# Tuning a minibinder against Fas apoptotic inhibitory molecule 1

The target is Fas apoptotic inhibitory molecule 1, a protein associated with resistance to cell death. The site is a surface of strands and loops, and our starting binder is a 73-residue miniprotein. All structures and binding effects here come from computation, with no experimental measurement.

Target sequence: MTDLVAVWDVALSDGVHRIEFEHGTTSGKRVVYVDGKEEIRKEWMFKLVGKETFCVGAAKTKATINIDAVSGFAYEYTLEINGKSLKKYMENRSKTTSTWVLHLDGEDLRVVLEKDTMDVWCNGKKMETAGEFVDDGTETHFSVGNHDCYIKAVSSGKRREGIIHTLIVDNREIPEILE

Starting binder: EKTWLQKVIEQLIEILKRQGYSEEEAKEAIKKQARFLAIVFFEAYENSEGDDFSIYLNFPYKGKIIQVEIRIN

In silico complex, binder last:
Amino acid sequence: MTDLVAVWDVALSDGVHRIEFEHGTTSGKRVVYVDGKEEIRKEWMFKLVGKETFCVGAAKTKATINIDAVSGFAYEYTLEINGKSLKKYMENRSKTTSTWVLHLDGEDLRVVLEKDTMDVWCNGKKMETAGEFVDDGTETHFSVGNHDCYIKAVSSGKRREGIIHTLIVDNREIPEILE
Amino acid sequence: EKTWLQKVIEQLIEILKRQGYSEEEAKEAIKKQARFLAIVFFEAYENSEGDDFSIYLNFPYKGKIIQVEIRIN
């Protein structure tokens, strides 16, 4: 018998993390798994509602599960990331990061640029980068194995239309994805 | 003609040269600070009003802090 009541997939810069929550509506049991690893286990709780807070990923991102009563013994389970609803977190992420997925050397790679710092993540690892100015922008260079990679940042050509970020791997342009 | 970024980089090089550095030393210093400078320059450009803007920054170089004002018209 399983008390699994919620599953969330959360995109962070270091990877996509699965959060699984178990709640015993009689015992008040609470169990949290992050990527299959148990982070919280409480076998019995006097209170059947409340919050559970834990860390996710390499940056120790703060996550909170809220347990709220809907009616009688029916419950609602919601997730907050860094104090924001999951929806607000994902909306903000779409503005502050760029993400690329590609297949290279028989492996799937997920590359993330954090725009506020120009930090680059590849499959959970923060990459060592070297910056360079070019005529119409910048290039942020890094290596994946023997492959030369860079992210080119240029003005869109119109003020207030933002900065365009393009990932190039071995002279191939990689299309950005939405997460 | 020259892009706004080319103008910014050229002015920064000239400011550093007035501080007594060679052109090659200025270019190397800019390259070493490229991540920091890119954030500052792009933010200033994106937040600008009209056709001109100014960039103010402190540029650390060889144990000194060089105060820099770059103006684009």

The binder's second helix runs across the site. Its first half, together with the first helix, gathers around the target's Phe133, while its far end and the following loop reach the target's Arg159. The target's Asp119 and Asp135 offer polar partners. Each mutant is built on the running best, initially the starting binder, and compared with it.

## Gly50Trp

If we introduce Gly50Trp, the model gives us much looser binding. The binder's Gly50 sits in a loop and hydrogen-bonds through its backbone to the target's Arg159. With tryptophan there, no reliable pose emerges. The loop may need glycine's backbone freedom, or simply lack room for an indole.

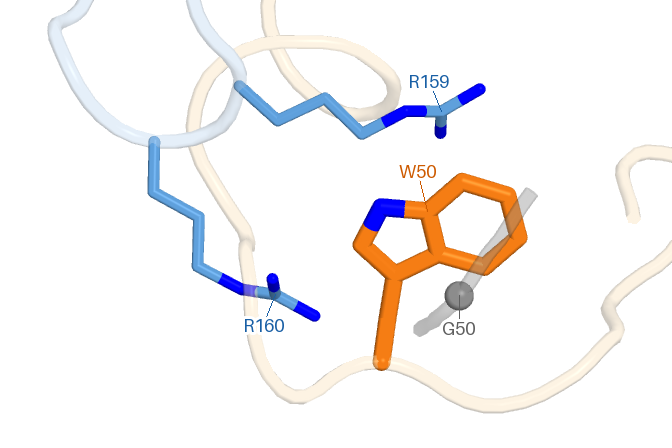
Gly50Trp is overlaid on the earlier pose near the target's Arg159 and Arg160, with the old residue gray, the new side chain orange and target residues blue. In every panel, a dashed line is a polar contact in that particular model; the description keeps to bonds found in a majority of the models.

## Arg35Glu and Glu46Leu

Arg35Glu with Glu46Leu yields a binder predicted to grip the target far less firmly. Both positions lie on the second helix. Arg35 forms a salt bridge with the target's Asp119 and a hydrogen bond to its Thr117 backbone, while Glu46 hydrogen-bonds to the target's Gly162 backbone. The mutant cannot be placed with confidence. Glutamate could repel Asp119, and leucine's side chain cannot hydrogen-bond, so either may be responsible.

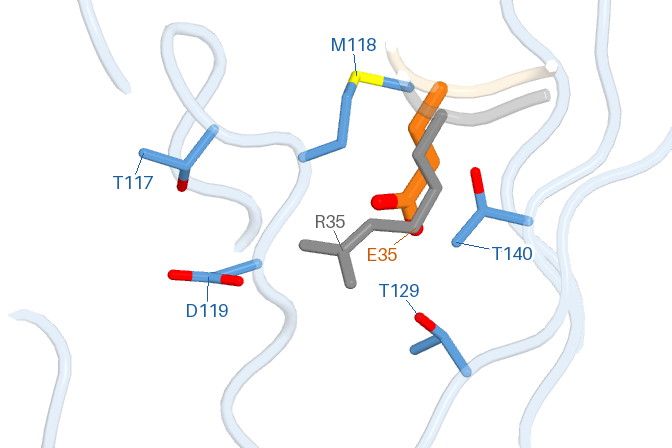
Arg35Glu is overlaid on the earlier pose beside the target's Thr117, Met118 and Asp119.

## Ile9Phe, Leu37Tyr and Glu46Arg

Together, Ile9Phe, Leu37Tyr and Glu46Arg likely make a much looser binder, by prediction. Ile9 on the first helix and Leu37 on the second both rest against the target's Phe133, where two more rings might overcrowd the packing. Arginine at 46 also reverses a charge near the target's Arg159. With no dependable pose, we cannot separate these possibilities.

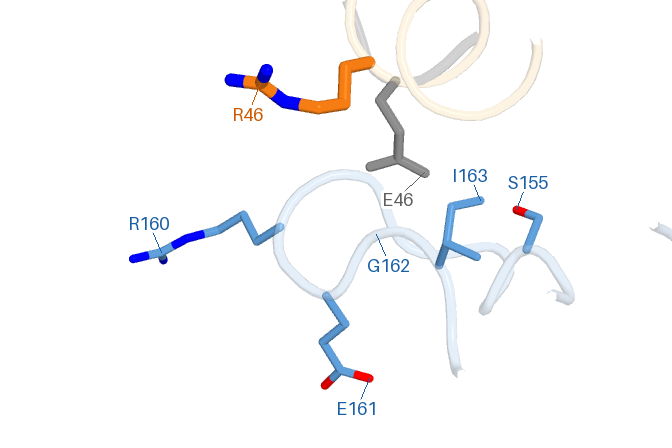
Glu46Arg is shown with the target's Ser155, Arg160, Glu161, Gly162 and Ile163.

## Ile39Lys, Tyr45His and Ser48Asp

With Ile39Lys, Tyr45His and Ser48Asp, we see far looser predicted binding. On the second helix, Ile39 touches the target's Thr117 and Met118, and Tyr45 lies against its Ser155 and Arg159. The binder's loop residue Ser48 hydrogen-bonds to that same arginine. Aspartate could in principle pair with it, but the mutant's placement is uncertain. Losing nonpolar surface at 39 and 45 is one plausible cause.

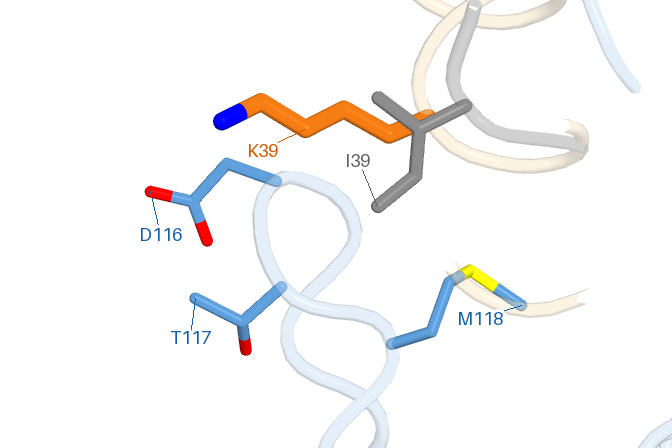
Ile39Lys is shown beside the target's Asp116, Thr117 and Met118.

## Ile30Ser, Ser48Met and Phe53Tyr

Ile30Ser, Ser48Met and Phe53Tyr yield a binder expected to hold the target less firmly. Serine removes much of the hydrocarbon that Ile30, on the second helix, presents to the target's Phe133. Near the target's Arg159, methionine replaces a small hydrogen-bonding residue, and Phe53, on the binder's first strand, gains a hydroxyl. No convincing pose shows which matters.

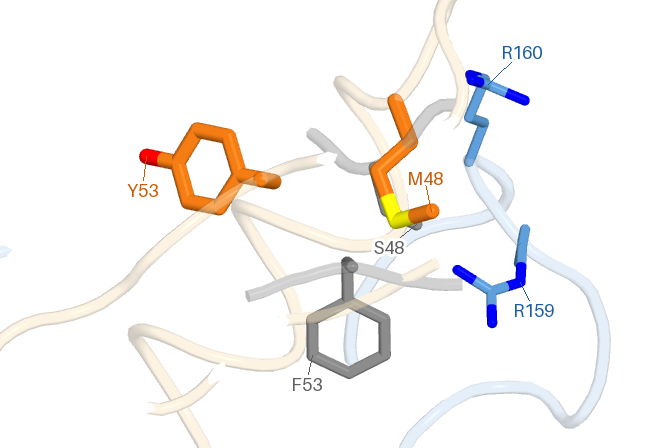
Ser48Met and Phe53Tyr are overlaid on the earlier pose near the target's Arg159 and Arg160.

## Glu46Asp and Phe53Tyr

Glu46Asp with Phe53Tyr likely loosens the modelled binding a great deal, leaving no trustworthy pose. Both substitutions look conservative, but aspartate is a methylene shorter and may fall short of the target's Gly162 backbone. The added hydroxyl at 53 could also disturb the ring's fit against the target's Arg159.

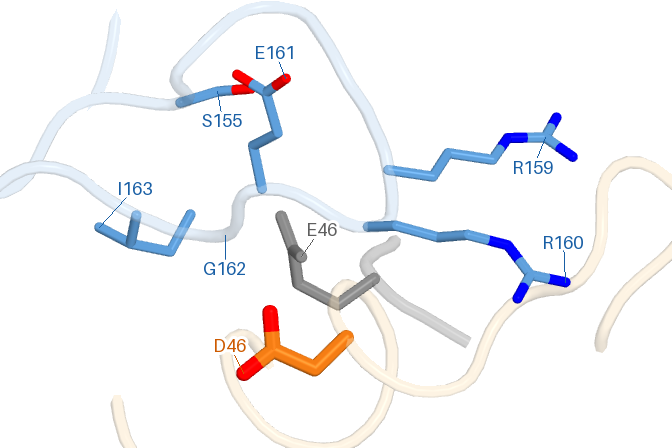
Glu46Asp is shown among the target's Ser155, Arg159, Gly162 and Ile163.

## Ala34Val

If we introduce Ala34Val, the prediction is much tighter binding. Ala34, on the second helix, touches the target's Gly131 and Phe133. Valine keeps both contacts and adds the target's Glu132, while the binder's neighboring Arg35 now leans on the target's Met118. Two extra methyl groups probably fill spare room against the strand. This mutation acts alone, so it earns the credit, and the mutant becomes the running best.

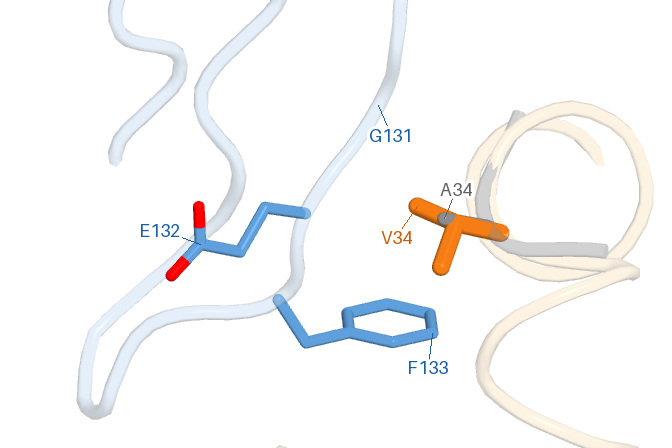
Ala34Val is shown against the target's Gly131, Glu132 and Phe133.

## Thr3Ser, Arg35His and Ala38Glu

Thr3Ser, Arg35His and Ala38Glu give a binder with a far weaker predicted grip than the running best. Thr3, in the binder's opening loop, touches the target's Asp135 and hydrogen-bonds to its backbone, which serine might still manage. Histidine, however, is shorter than arginine and mostly neutral, a doubtful partner for the target's Asp119. Glutamate puts charge where Ala38, on the second helix, meets the target's Met118 and Phe133. These remain inferences, since the pose is unresolved.

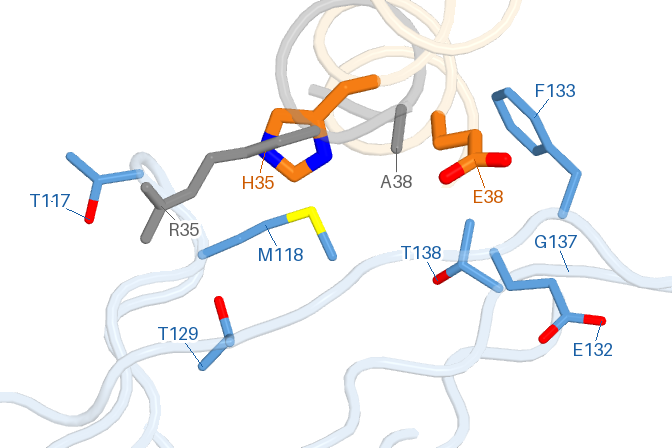
Arg35His and Ala38Glu are overlaid on the earlier pose near the target's Thr117, Met118, Thr129 and Phe133.

## Leu37Trp and Phe53Tyr

Leu37Trp with Phe53Tyr likely makes a much looser binder, and the model finds no secure placement. This is another large ring where leucine meets the target's Phe133, so crowding is again plausible. Yet tyrosine at 53, beside the target's Arg159, has also appeared only in poorer mutants, and neither is tested alone.

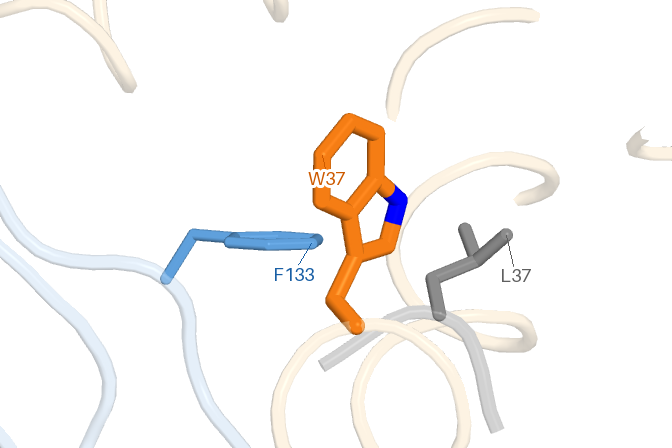
Leu37Trp is shown beside the target's Phe133.

## Gln6Lys and Ala38Phe

Introduce Gln6Lys and Ala38Phe, and computed binding becomes far looser. Gln6, on the first helix, hydrogen-bonds to the target's Asp135, which lysine could in principle also engage. The bulk at 38 is more suspect, since alanine already touches the target's Met118 and Phe133. The pose is too uncertain to confirm a clash.

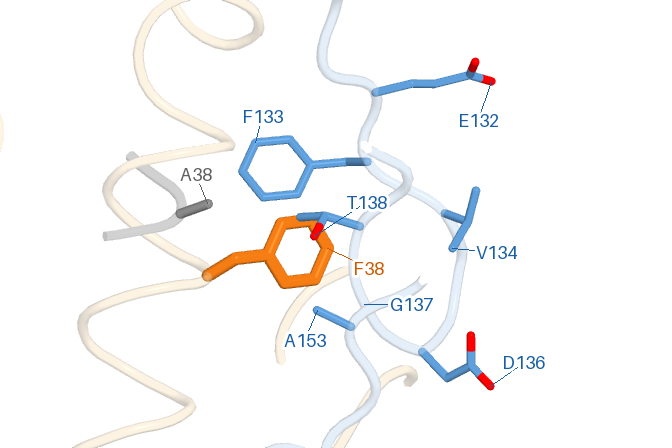
Ala38Phe is overlaid on the earlier pose near the target's Phe133, Gly137, Thr138 and Ala153.

## Glu46Asp, Asp52Thr and Phe53Ala

Glu46Asp, Asp52Thr and Phe53Ala yield a binder predicted to grip much less firmly, without a settled pose. In the running best, Glu46 touches the target's Gly162 and hydrogen-bonds to its Ile163 backbone, so shortening it may again cost reach. Alanine removes the ring that rests on the target's Arg159. The loop residue Asp52 only grazes that arginine and has less to lose directly.

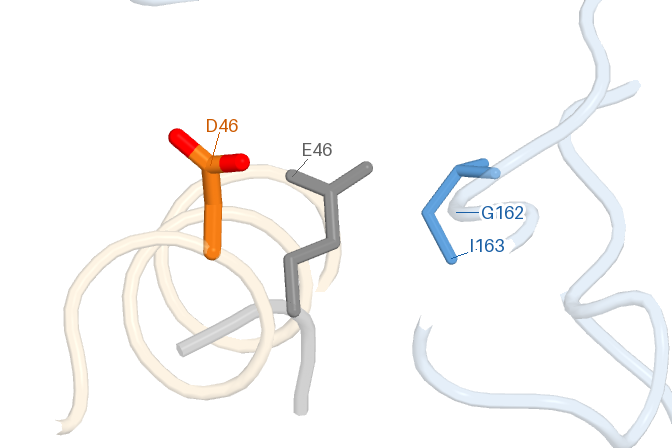
Glu46Asp is overlaid on the earlier pose beside the target's Gly162 and Ile163.

## Leu5Met, Arg35Met and Tyr45Leu

Leu5Met, Arg35Met and Tyr45Leu likely leave a far looser binder in the model, with no credible pose. Leu5, on the first helix, contacts the target's Phe133 and Gly137, and methionine keeps it nonpolar. At 35, methionine loses the charge that pairs with the target's Asp119. At 45, leucine removes the broad ring lying against the target's Ser155, Arg159 and Ile163. Either loss could matter.

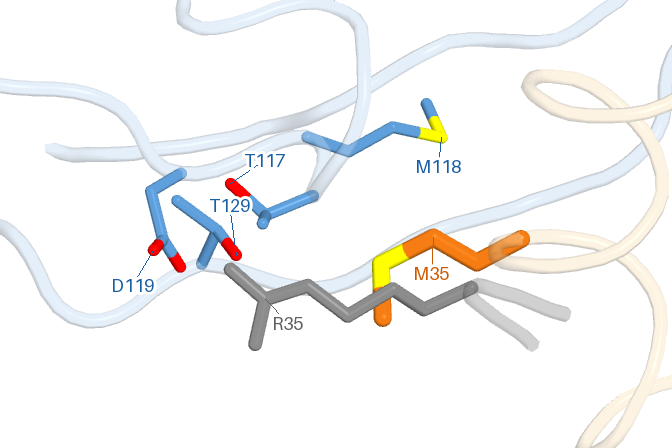
Arg35Met is overlaid on the earlier pose beside the target's Thr117, Met118, Asp119 and Thr129.

## Leu5Val, Arg35Lys and Ser48Ala

If we introduce Leu5Val, Arg35Lys and Ser48Ala, we see tighter predicted binding. Val5 leaves the target's Phe133 and Gly137 for its Asp136. Lys35 stays against the target's Met118 but trades the Thr117 and Asp119 interactions for a hydrogen bond to Thr129. Ala48 gives up serine's hydrogen bond and only brushes the target's Arg159.

Elsewhere, the binder's Tyr45 picks up the target's Gly162 as Glu46 loses it. The binder's Ala38 slips off Phe133, and its Asp51 loses a backbone hydrogen bond to Arg159. These contacts do not readily explain the gain, though lysine, unlike the other replacements at 35, preserves the positive charge. All three mutations are carried forward.

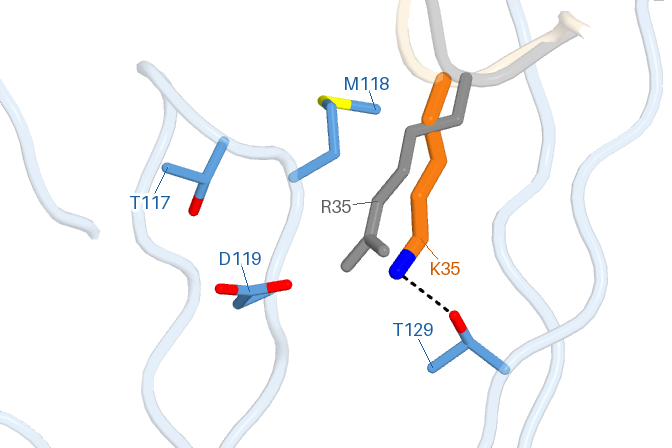
Arg35Lys is shown with the target's Thr117, Met118, Asp119 and Thr129.

## Phe42Tyr

Phe42Tyr yields a binder expected to grip less firmly. Phe42, on the second helix, nestles among the target's Gly137, Thr138, Ala153 and Ile163. Tyrosine instead touches the target's Lys115 and His165 and hydrogen-bonds to its Lys95 backbone, suggesting that the original niche cannot accommodate a hydroxyl. The binder's Trp4 and Val5 gain some packing, but its Trp4, Gln6 and Lys35 lose hydrogen bonds to the target's Ser155, Asp135 and Thr129, respectively.

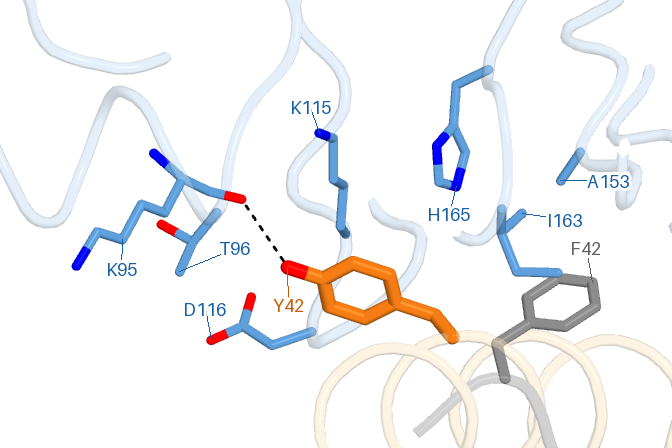
Phe42Tyr is shown with the target's Lys95, Lys115, Ala153, Ile163 and His165.

## Ile39Val and Tyr56Ser

Ile39Val with Tyr56Ser likely makes a tighter binder, according to the model. Val39 keeps isoleucine's contacts with the target's Asp116 and Thr117 but releases Met118, which the binder's Ala38 now touches. The binder's Tyr45 gains a backbone hydrogen bond to the target's Arg159, while Lys35 loses its bond to Thr129. The smaller side chain may let the helix settle differently. Position 56, on the first strand, makes no lasting target contact before or after, but an indirect effect remains possible. Both mutations are kept.

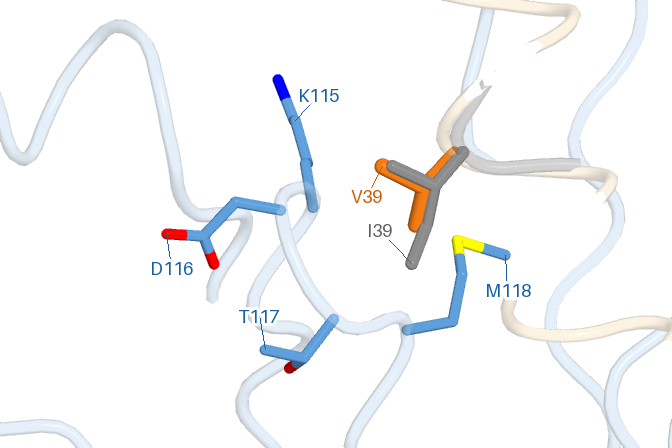
Ile39Val is shown beside the target's Lys115, Asp116, Thr117 and Met118.

## What this target wants from a binder

The best design carries Leu5Val, Ala34Val, Arg35Lys, Ile39Val, Ser48Ala and Tyr56Ser. It is predicted to bind far better than the start, with a confidently modelled interface in which Lys35 forms a salt bridge with the target's Asp119.

Final binder: EKTWVQKVIEQLIEILKRQGYSEEEAKEAIKKQVKFLAVVFFEAYENAEGDDFSISLNFPYKGKIIQVEIRIN

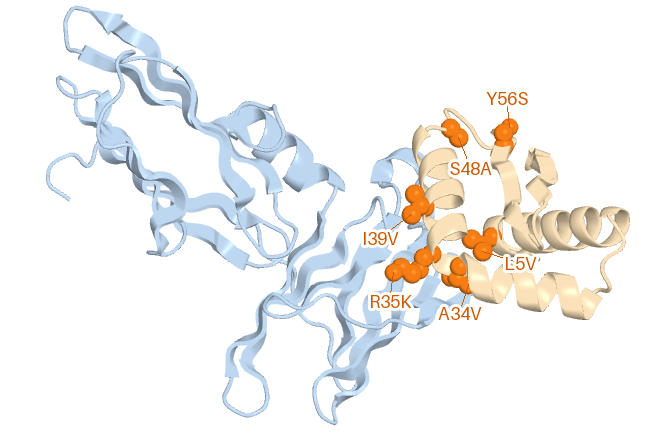
The whole final complex is shown with the target pale blue, the binder pale orange and side chains that differ from the start as orange spheres.

The predictions favor a snug nonpolar cluster around the target's Phe133, made by the binder's Ile9, Ile30, Val34, Leu37 and Phe41, with valine at 34 the clearest gain. They favor a long, positively charged side chain at 35, alanine at 38, a compact hydrophobe at 39 and phenylalanine at 42. The binder's Thr3, Trp4 and Gln6 add hydrogen bonds around the target's Asp135 and Ser155. At the other end, the predictions favor keeping the binder's Tyr45, Gly50 and Phe53 against the target's Arg159, a small residue at 48, and the full reach of Glu46 toward the target's Ile163 backbone.

The firmest predicted warnings are against tryptophan at 50 and tyrosine at 42, each tested alone. Large rings at 9, 37 or 38, charge at 38 or 39, loss of positive charge at 35, and replacements at 45, 46 or 53 also look unfavorable, though that evidence comes only from combined mutations.